The target is a phosphoribosyltransferase domain-containing protein from the TACK group.

Target sequence: MVSSSPDNTNSSGDSYFTADNPLAPQCKIVKTNGGAMRFLPVTPERAVELSFKLAKLIKESGYKFDVIVSIHRGGMVISRLLSDYLDVRDIRAIRVEHYSAVEKGESARVVEPISRKLNGEKVLLVDDVADTGESLRVAREYLLSMGASEVRIATLHYKPWSSVKPEYFVEQTDKWVVYFWERAETAKYLRDKLKKDGICEAEINRILEEEAGIPDYIIDWVTRG

Starting minibinder: MRRFTEEERRLARELGELIVASARGESPEAREAAERLASLSEEELVLAARWAGRQSPNSVYGIVFYLRKVLGGDTEAVNRAVARARE

The two are predicted to dock like this:
């Protein structure tokens, strides 16, 4: 083992990769290259801005909706904002879950239904991102079966590979979108994944904060358990 | 878990870019990308699946479903590639 290292003491941090403590565990440092993991953090202010842009797209289309239906959990915050911006007071929720089907692989189904049947209403179906598209497809079919005359889909983001293209979306992206309302969940998942890959605690925290945009207090929260 | 070589990481990234290009629409470039995806070897498909595994959990599912569609419904080939990518 080489006990010496280049002298980086002139840096303000005095942080040394492996240099100053030969007994410290080696910290595997991973640079996220442009193709491995790319994050698109969405702060509270940005989420409100995106939601307003989404409302503007919907209003400019000239199409009016009677009911907003949120896919929980992703649609919750956005649906509340759209209810305000579009003046649609009837806001409801459904939950869709993925399951494995023998021989077909994975699919989706509605596990928490709308509160009551529809009688010809025009529905705005809302989620945060169109990613697989399967949850949105299943939700749309379900709402039509429950009596909707039309169902249109609105999301903030749209992934290129989605099987469903929303009628309304603000941005298309192939990045890992990290919405502020799921930061703790995302931090826990990434932490577990990166630990399994052998990435040290310091580099995990750097990735969470600097790349995924997750604030220190949330990182501390999920680390403590 | 088997670590990727640097060459494999580069190819996985290139295959990820190919997936995105094929999905963007109906341009001649998107159709060319889809044709290339349809001709991937099993080893290339494994690398594409590993790229998918570095995306968000929902995106992993979405990319796998998309690949099954592009490969003409050959679910077994995609399932084998996904299983191998997790090794």

All structures and shifts in binding described here are computational predictions, not measurements.

## Two tyrosines

What does Y61F/Y66H do in the binder's fourth helix? The predicted effect is strongly negative. In the starting design, Tyr61 rests against the target's Glu106 and Tyr66 against its Trp161. With one hydroxyl gone and the other ring smaller and more polar, the binder cannot be placed reliably on the target. Either change could be responsible, and neither is kept.

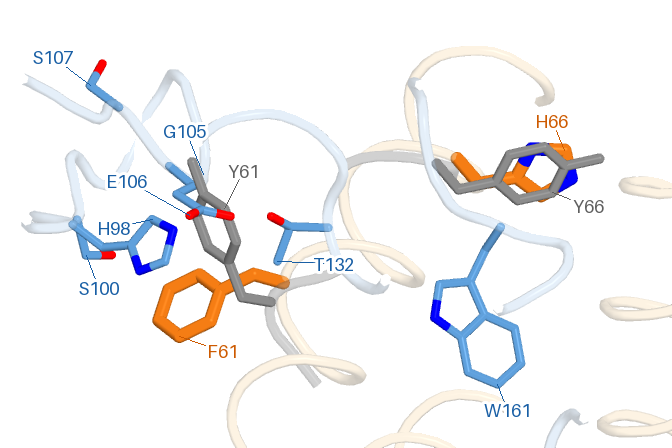
Y61F/Y66H near target residues including Glu106 and Trp161, with old side chains in gray, new ones in orange and the target's in blue. Dashes in these pictures mark polar contacts in a single prediction; a bond that most other predictions lack is treated as absent in the text.

## Valine and methionine

How does R54V/S56M fare, in helix 3 and the loop after it? This variant is predicted to bind much more weakly than the start, and its position is uncertain. The binder's Arg54 only grazes the target, while Ser56 lies against target Trp176. Methionine may be too bulky there, though its effect cannot be separated from the loss of arginine.

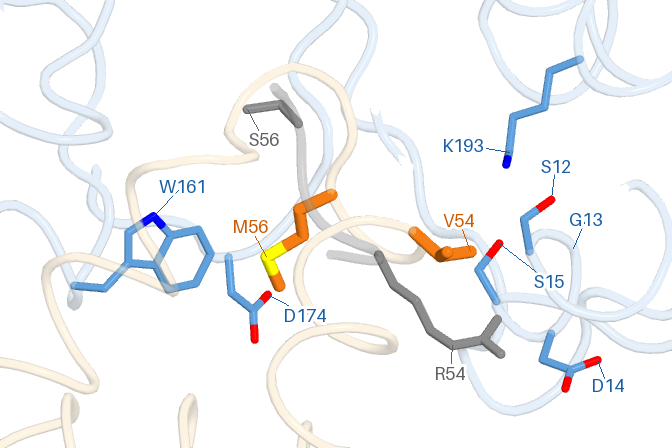
R54V/S56M, with target residues including Trp161, Asp174 and Lys193.

## Lysine and phenylalanine

What about R54K/Y61F, which preserves both a positive charge and an aromatic ring? The predicted effect is again strongly negative, with no dependable bound arrangement. Lysine lacks arginine's broad hydrogen-bonding head, and phenylalanine lacks a hydroxyl that might suit the target's Glu106. The pair does not reveal which difference matters.

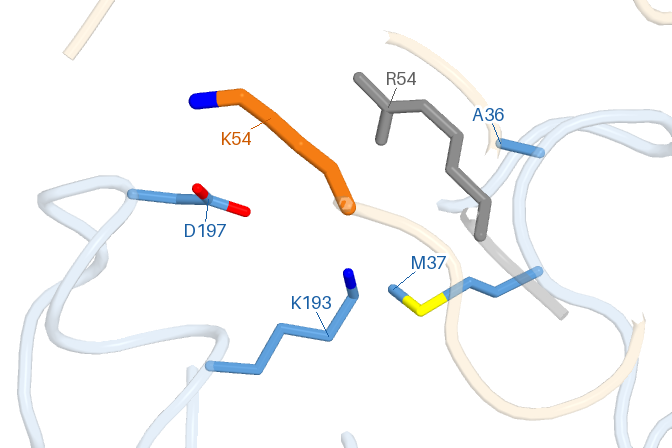
R54K overlaid on the earlier design's pose, with target Ala36, Met37, Lys193 and Asp197.

## Leucine at 13

What happens with R13L in helix 1? The binder is predicted to bind far more weakly. Its original Arg13 just brushes the target loop from Asn33 to Gly35, and the leucine variant has no clear placement. Such light contact does not explain so large a loss.

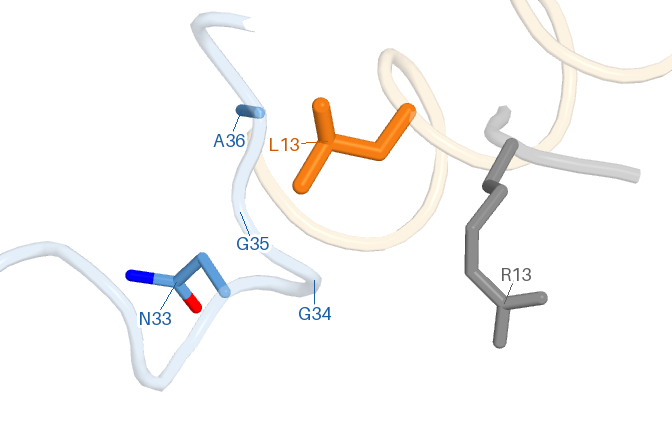
R13L beside the target's Asn33, Gly34, Gly35 and Ala36.

## Glycine and methionine

How does the binder respond to R3G/A23M, in its opening loop and first helix? The predicted effect is negative and large, leaving the complex poorly defined. Binder Arg3 hardly reaches target Lys28, but Ala23 nestles against the target's Pro160 and Trp161. Crowding by methionine is a plausible cause, although A23M is not tested alone.

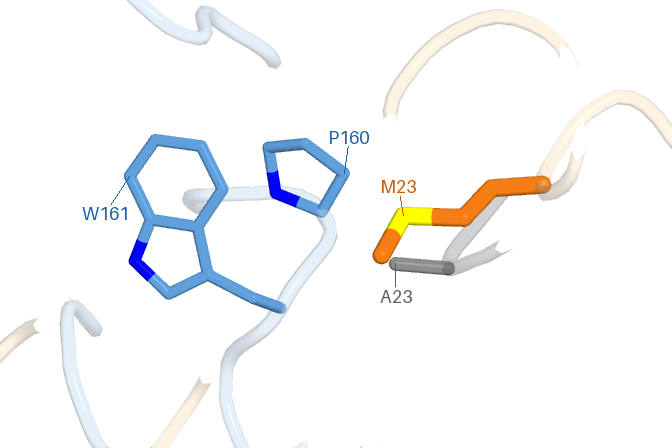
A23M with the target's Pro160 and Trp161.

## Lysine at 13

Does R13K, which retains the charge in helix 1, make a difference? It does: the variant is predicted to bind much more weakly than the start. No trustworthy structure shows what replaces arginine's faint contact with target Asn33, Gly34 and Gly35. Positive charge alone appears insufficient here.

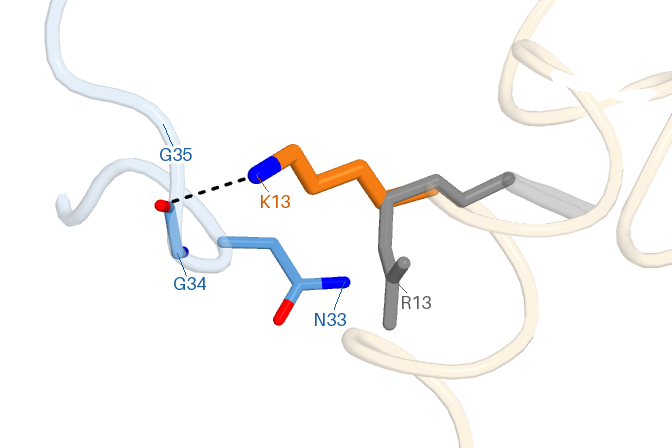
R13K next to target Asn33, Gly34 and Gly35.

## Asparagine at 61

What does Y61N do by itself in helix 4? Its predicted effect is strongly negative, and the binder's placement becomes uncertain. Asparagine is polar but much shorter than tyrosine, so it may fail to span the gap to the target's Glu106.

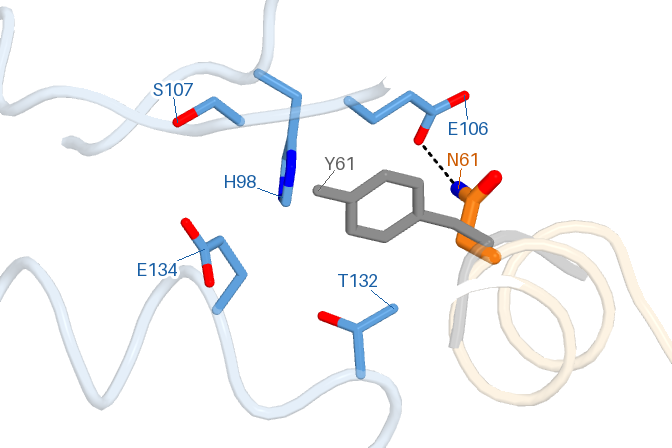
Y61N among target residues including His98, Glu106 and Glu134.

## Alanine and asparagine

And if two side chains are shortened together, as in R13A/Y61N? This variant, too, is predicted to bind far more weakly than the start, with no convincing fit. Y61N alone already produces a large loss, so the result says little about alanine near the target's Gly34 and Gly35.

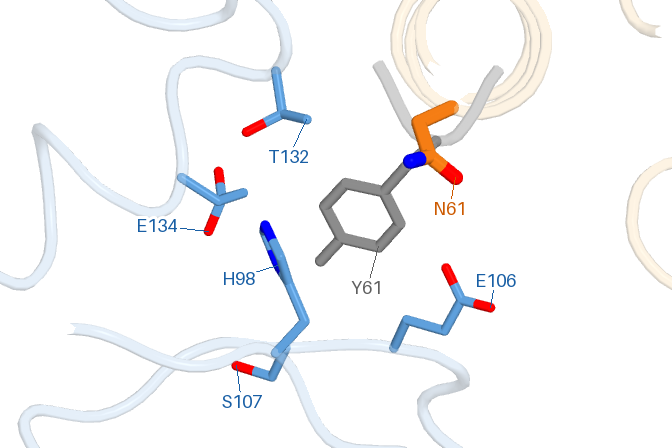
Y61N overlaid on the earlier design's pose, with target residues including His98 and Glu106.

## Glutamate at 55

What follows from Q55E, in the loop after helix 3? The predicted effect is strongly negative. Binder Gln55 skims the target's Ala36, Asp174 and Trp176. Glutamate has a similar shape but a negative charge that Asp174 could repel, though the variant's structure is too uncertain to confirm this.

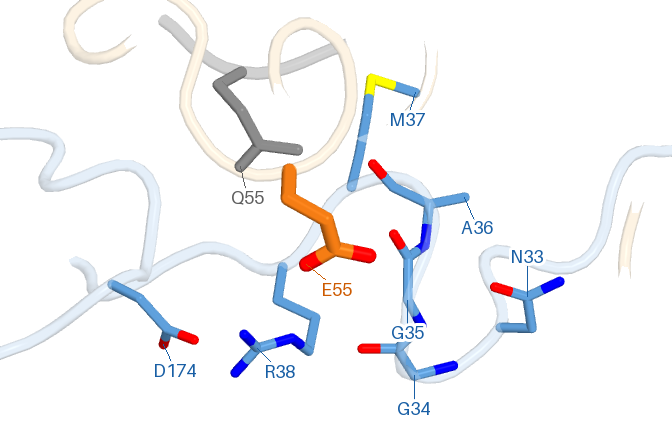
Q55E overlaid on the earlier design's pose, with target residues including Ala36, Arg38 and Asp174.

## The first residue

Does M1Y, at the binder's very tip, matter? The variant is predicted to bind much more weakly and cannot be docked with confidence. Binder Met1 makes only glancing contact with target Asp197, which offers no clear explanation.

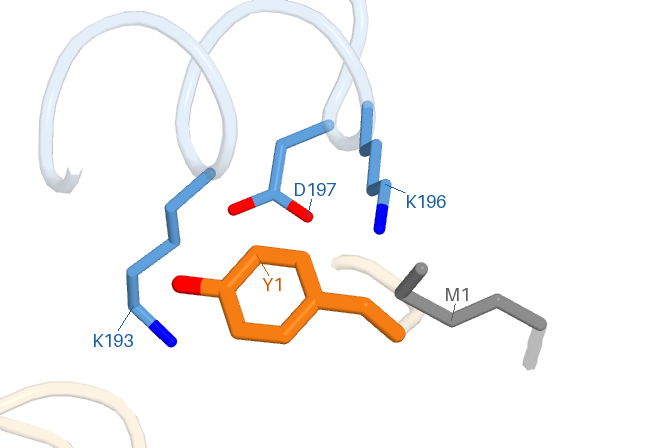
M1Y overlaid on the earlier design's pose, with target Lys193, Lys196 and Asp197.

## Histidine at 59

How does S59H play out near the start of helix 4? The predicted effect is sharply negative. Binder Ser59 hydrogen-bonds to target Asp131 through both backbone and side chain, and it also bonds to the target's Lys159 and touches its Trp161. A histidine ring probably cannot fit this compact network, and no reliable complex emerges. The starting sequence is still the best design so far.

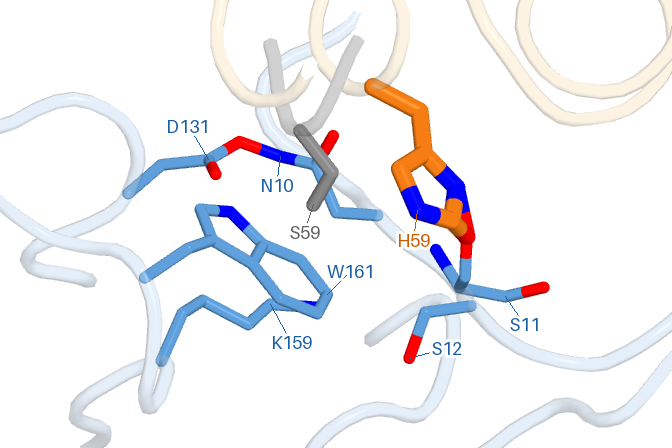
S59H with target residues including Asp131, Lys159 and Trp161.

## Two changes of charge

What comes of R9E/Y61R, in helices 1 and 4? This variant is predicted to bind more tightly, and it becomes the best design so far. Binder position 9 makes no consistent target contact before or after. Arg61 keeps tyrosine's contact with target Glu106 and adds one with target His98.

A long, positive side chain plausibly suits the acidic Glu106, although the modelled contact is packing and no salt bridge appears. R9E could contribute indirectly, and both changes carry forward.

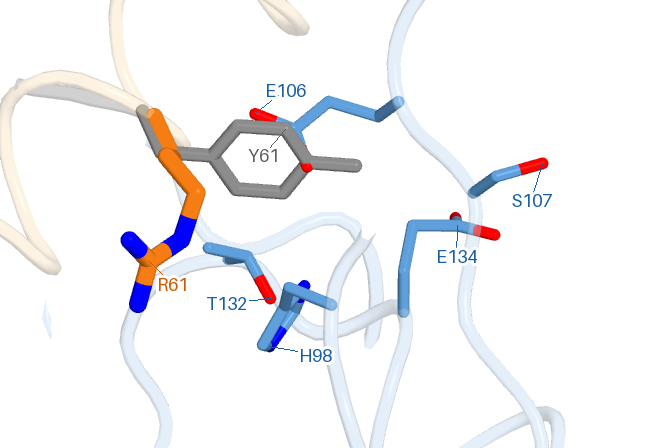
Y61R with target residues including His98, Glu106 and Glu134.

## Glycine at 56

On this new background, what does the loop change S56G do? The predicted effect is negative, so serine stays. Without a side chain, binder position 56 loses most of its contact with target Trp176. Two other contacts also vanish: binder Arg24 against target Pro160, and the backbone hydrogen bond from binder Gly53 to target Lys193. Glycine's flexibility may let the binder shift.

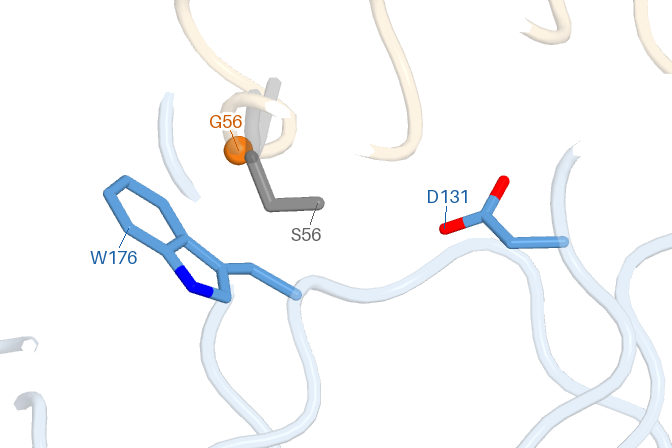
S56G near the target's Asp131 and Trp176.

## Aspartate at 61

What if R61D reverses the charge in helix 4? The variant is predicted to bind far more weakly than the best design so far, and it has no well-defined position. Arginine reaches the target's His98 and Glu106, whereas aspartate is short and probably repelled by that glutamate. Together with Y61N, this suggests that reach matters here, perhaps along with charge. The binder keeps Arg61.

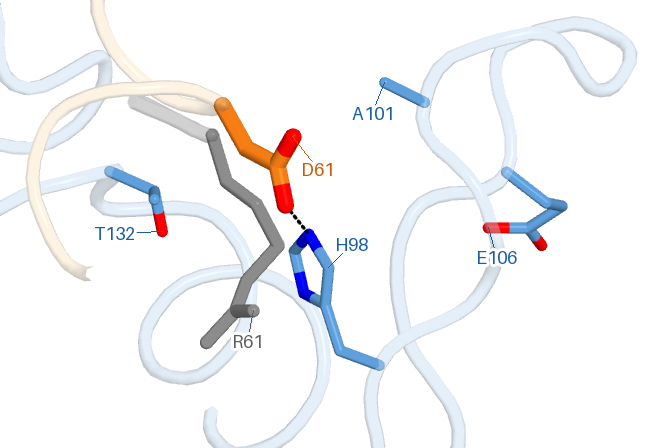
R61D with target His98, Ala101, Glu106 and Thr132.

## Serine at 24

How does R24S in helix 1 compare? Predicted binding is essentially unchanged, and the change is not adopted. Binder Arg24 leans on target Pro160 and hydrogen-bonds to target Gln172, while serine scarcely reaches either. These contacts seem to add little, perhaps because an exposed arginine bonds about as well with water.

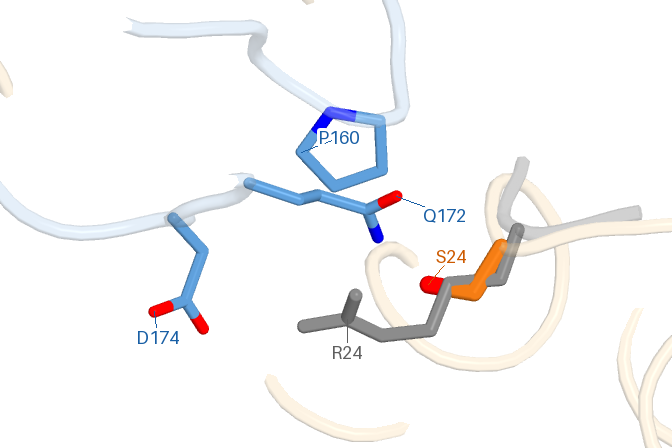
R24S beside the target's Pro160, Gln172 and Asp174.

## Leucine at 53

What is the result of G53L in helix 3? The predicted effect is positive, and leucine joins the best design so far. Both residues make the same backbone hydrogen bond to target Lys193, so the contacts do not account for the gain. Leucine favors helices much more than glycine does and may steady this part of the binder.

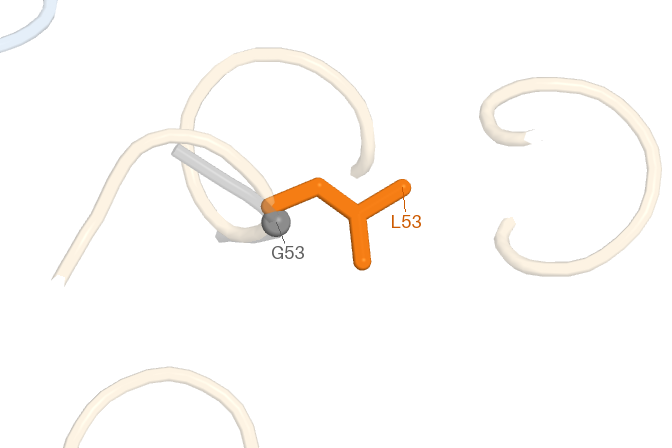
G53L, with no target residue close enough to be drawn.

## Valine at 13

What does R13V do in helix 1? The variant is predicted to bind more tightly, and the change is kept. In this background, binder Arg13 hydrogen-bonds to the backbone of target Gly34 and lies along Gly34 and Gly35. Valine gives up that bond and settles against the target's Gly35 and Ala36.

A compact, branched side chain may fit this loop of small residues better than leucine or lysine. However, those were tested on the starting sequence, so the background could also explain the difference.

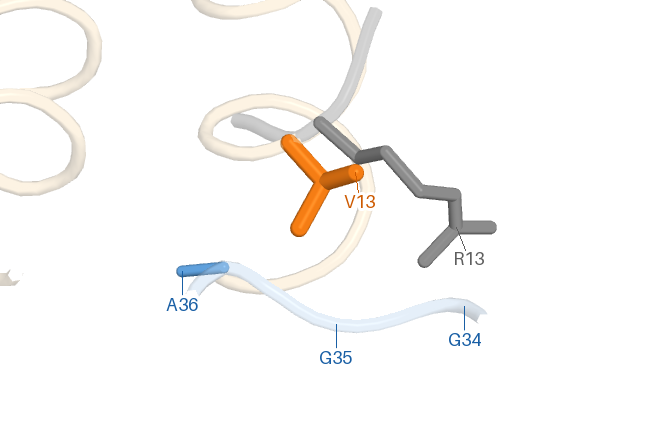
R13V with the target's Gly34, Gly35 and Ala36.

## What this target wants

The best design overall carries R9E/R13V/G53L/Y61R. It is predicted to bind much more tightly than the start, with a confidently modelled interface.

Final sequence: MRRFTEEEERLAVELGELIVASARGESPEAREAAERLASLSEEELVLAARWALRQSPNSVRGIVFYLRKVLGGDTEAVNRAVARARE

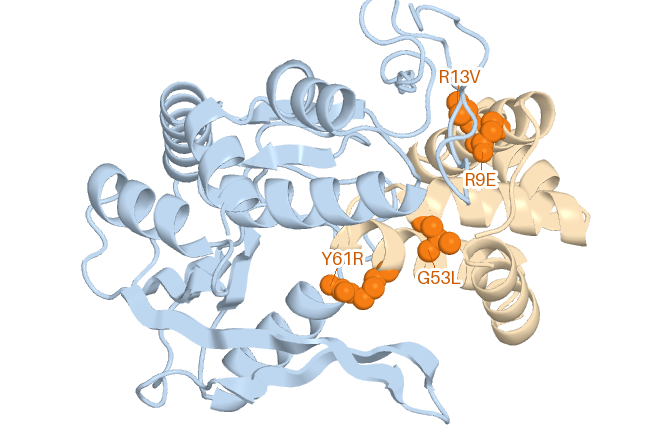
The whole final complex, with the target in pale blue, the binder in pale orange and side chains that differ from the start as orange spheres.

The predictions favor a binder that surrounds the target's Trp161, here using Ala23, Trp51, Ser59, Ile63 and Tyr66. Small side chains seem to suit the close approaches: binder Ser59 bonds to target Asp131 and Lys159, and binder Ser56 meets target Trp176. Binder Pro57, Asn58 and Phe65 extend the interface to target Tyr189, Asp131 and Ser163, respectively, though no variant tests them.

At binder position 61, the predictions favor a long side chain, with positively charged arginine, introduced alongside R9E, faring best against target His98 and Glu106. They also favor a compact valine at binder position 13, facing target Gly35 and Ala36, and a helix-friendly leucine at 53. Binder position 24 accepts either arginine or serine.

The binder changes they disfavor are histidine at 59, glycine at 56, asparagine or aspartate at 61, glutamate at 55, tyrosine at 1, and leucine or lysine at 13, each in the background tested. Methionine at 23 or 56, phenylalanine at 61 and replacements for Arg3, Arg54 or Tyr66 also call for caution, although the evidence against them comes only from paired changes.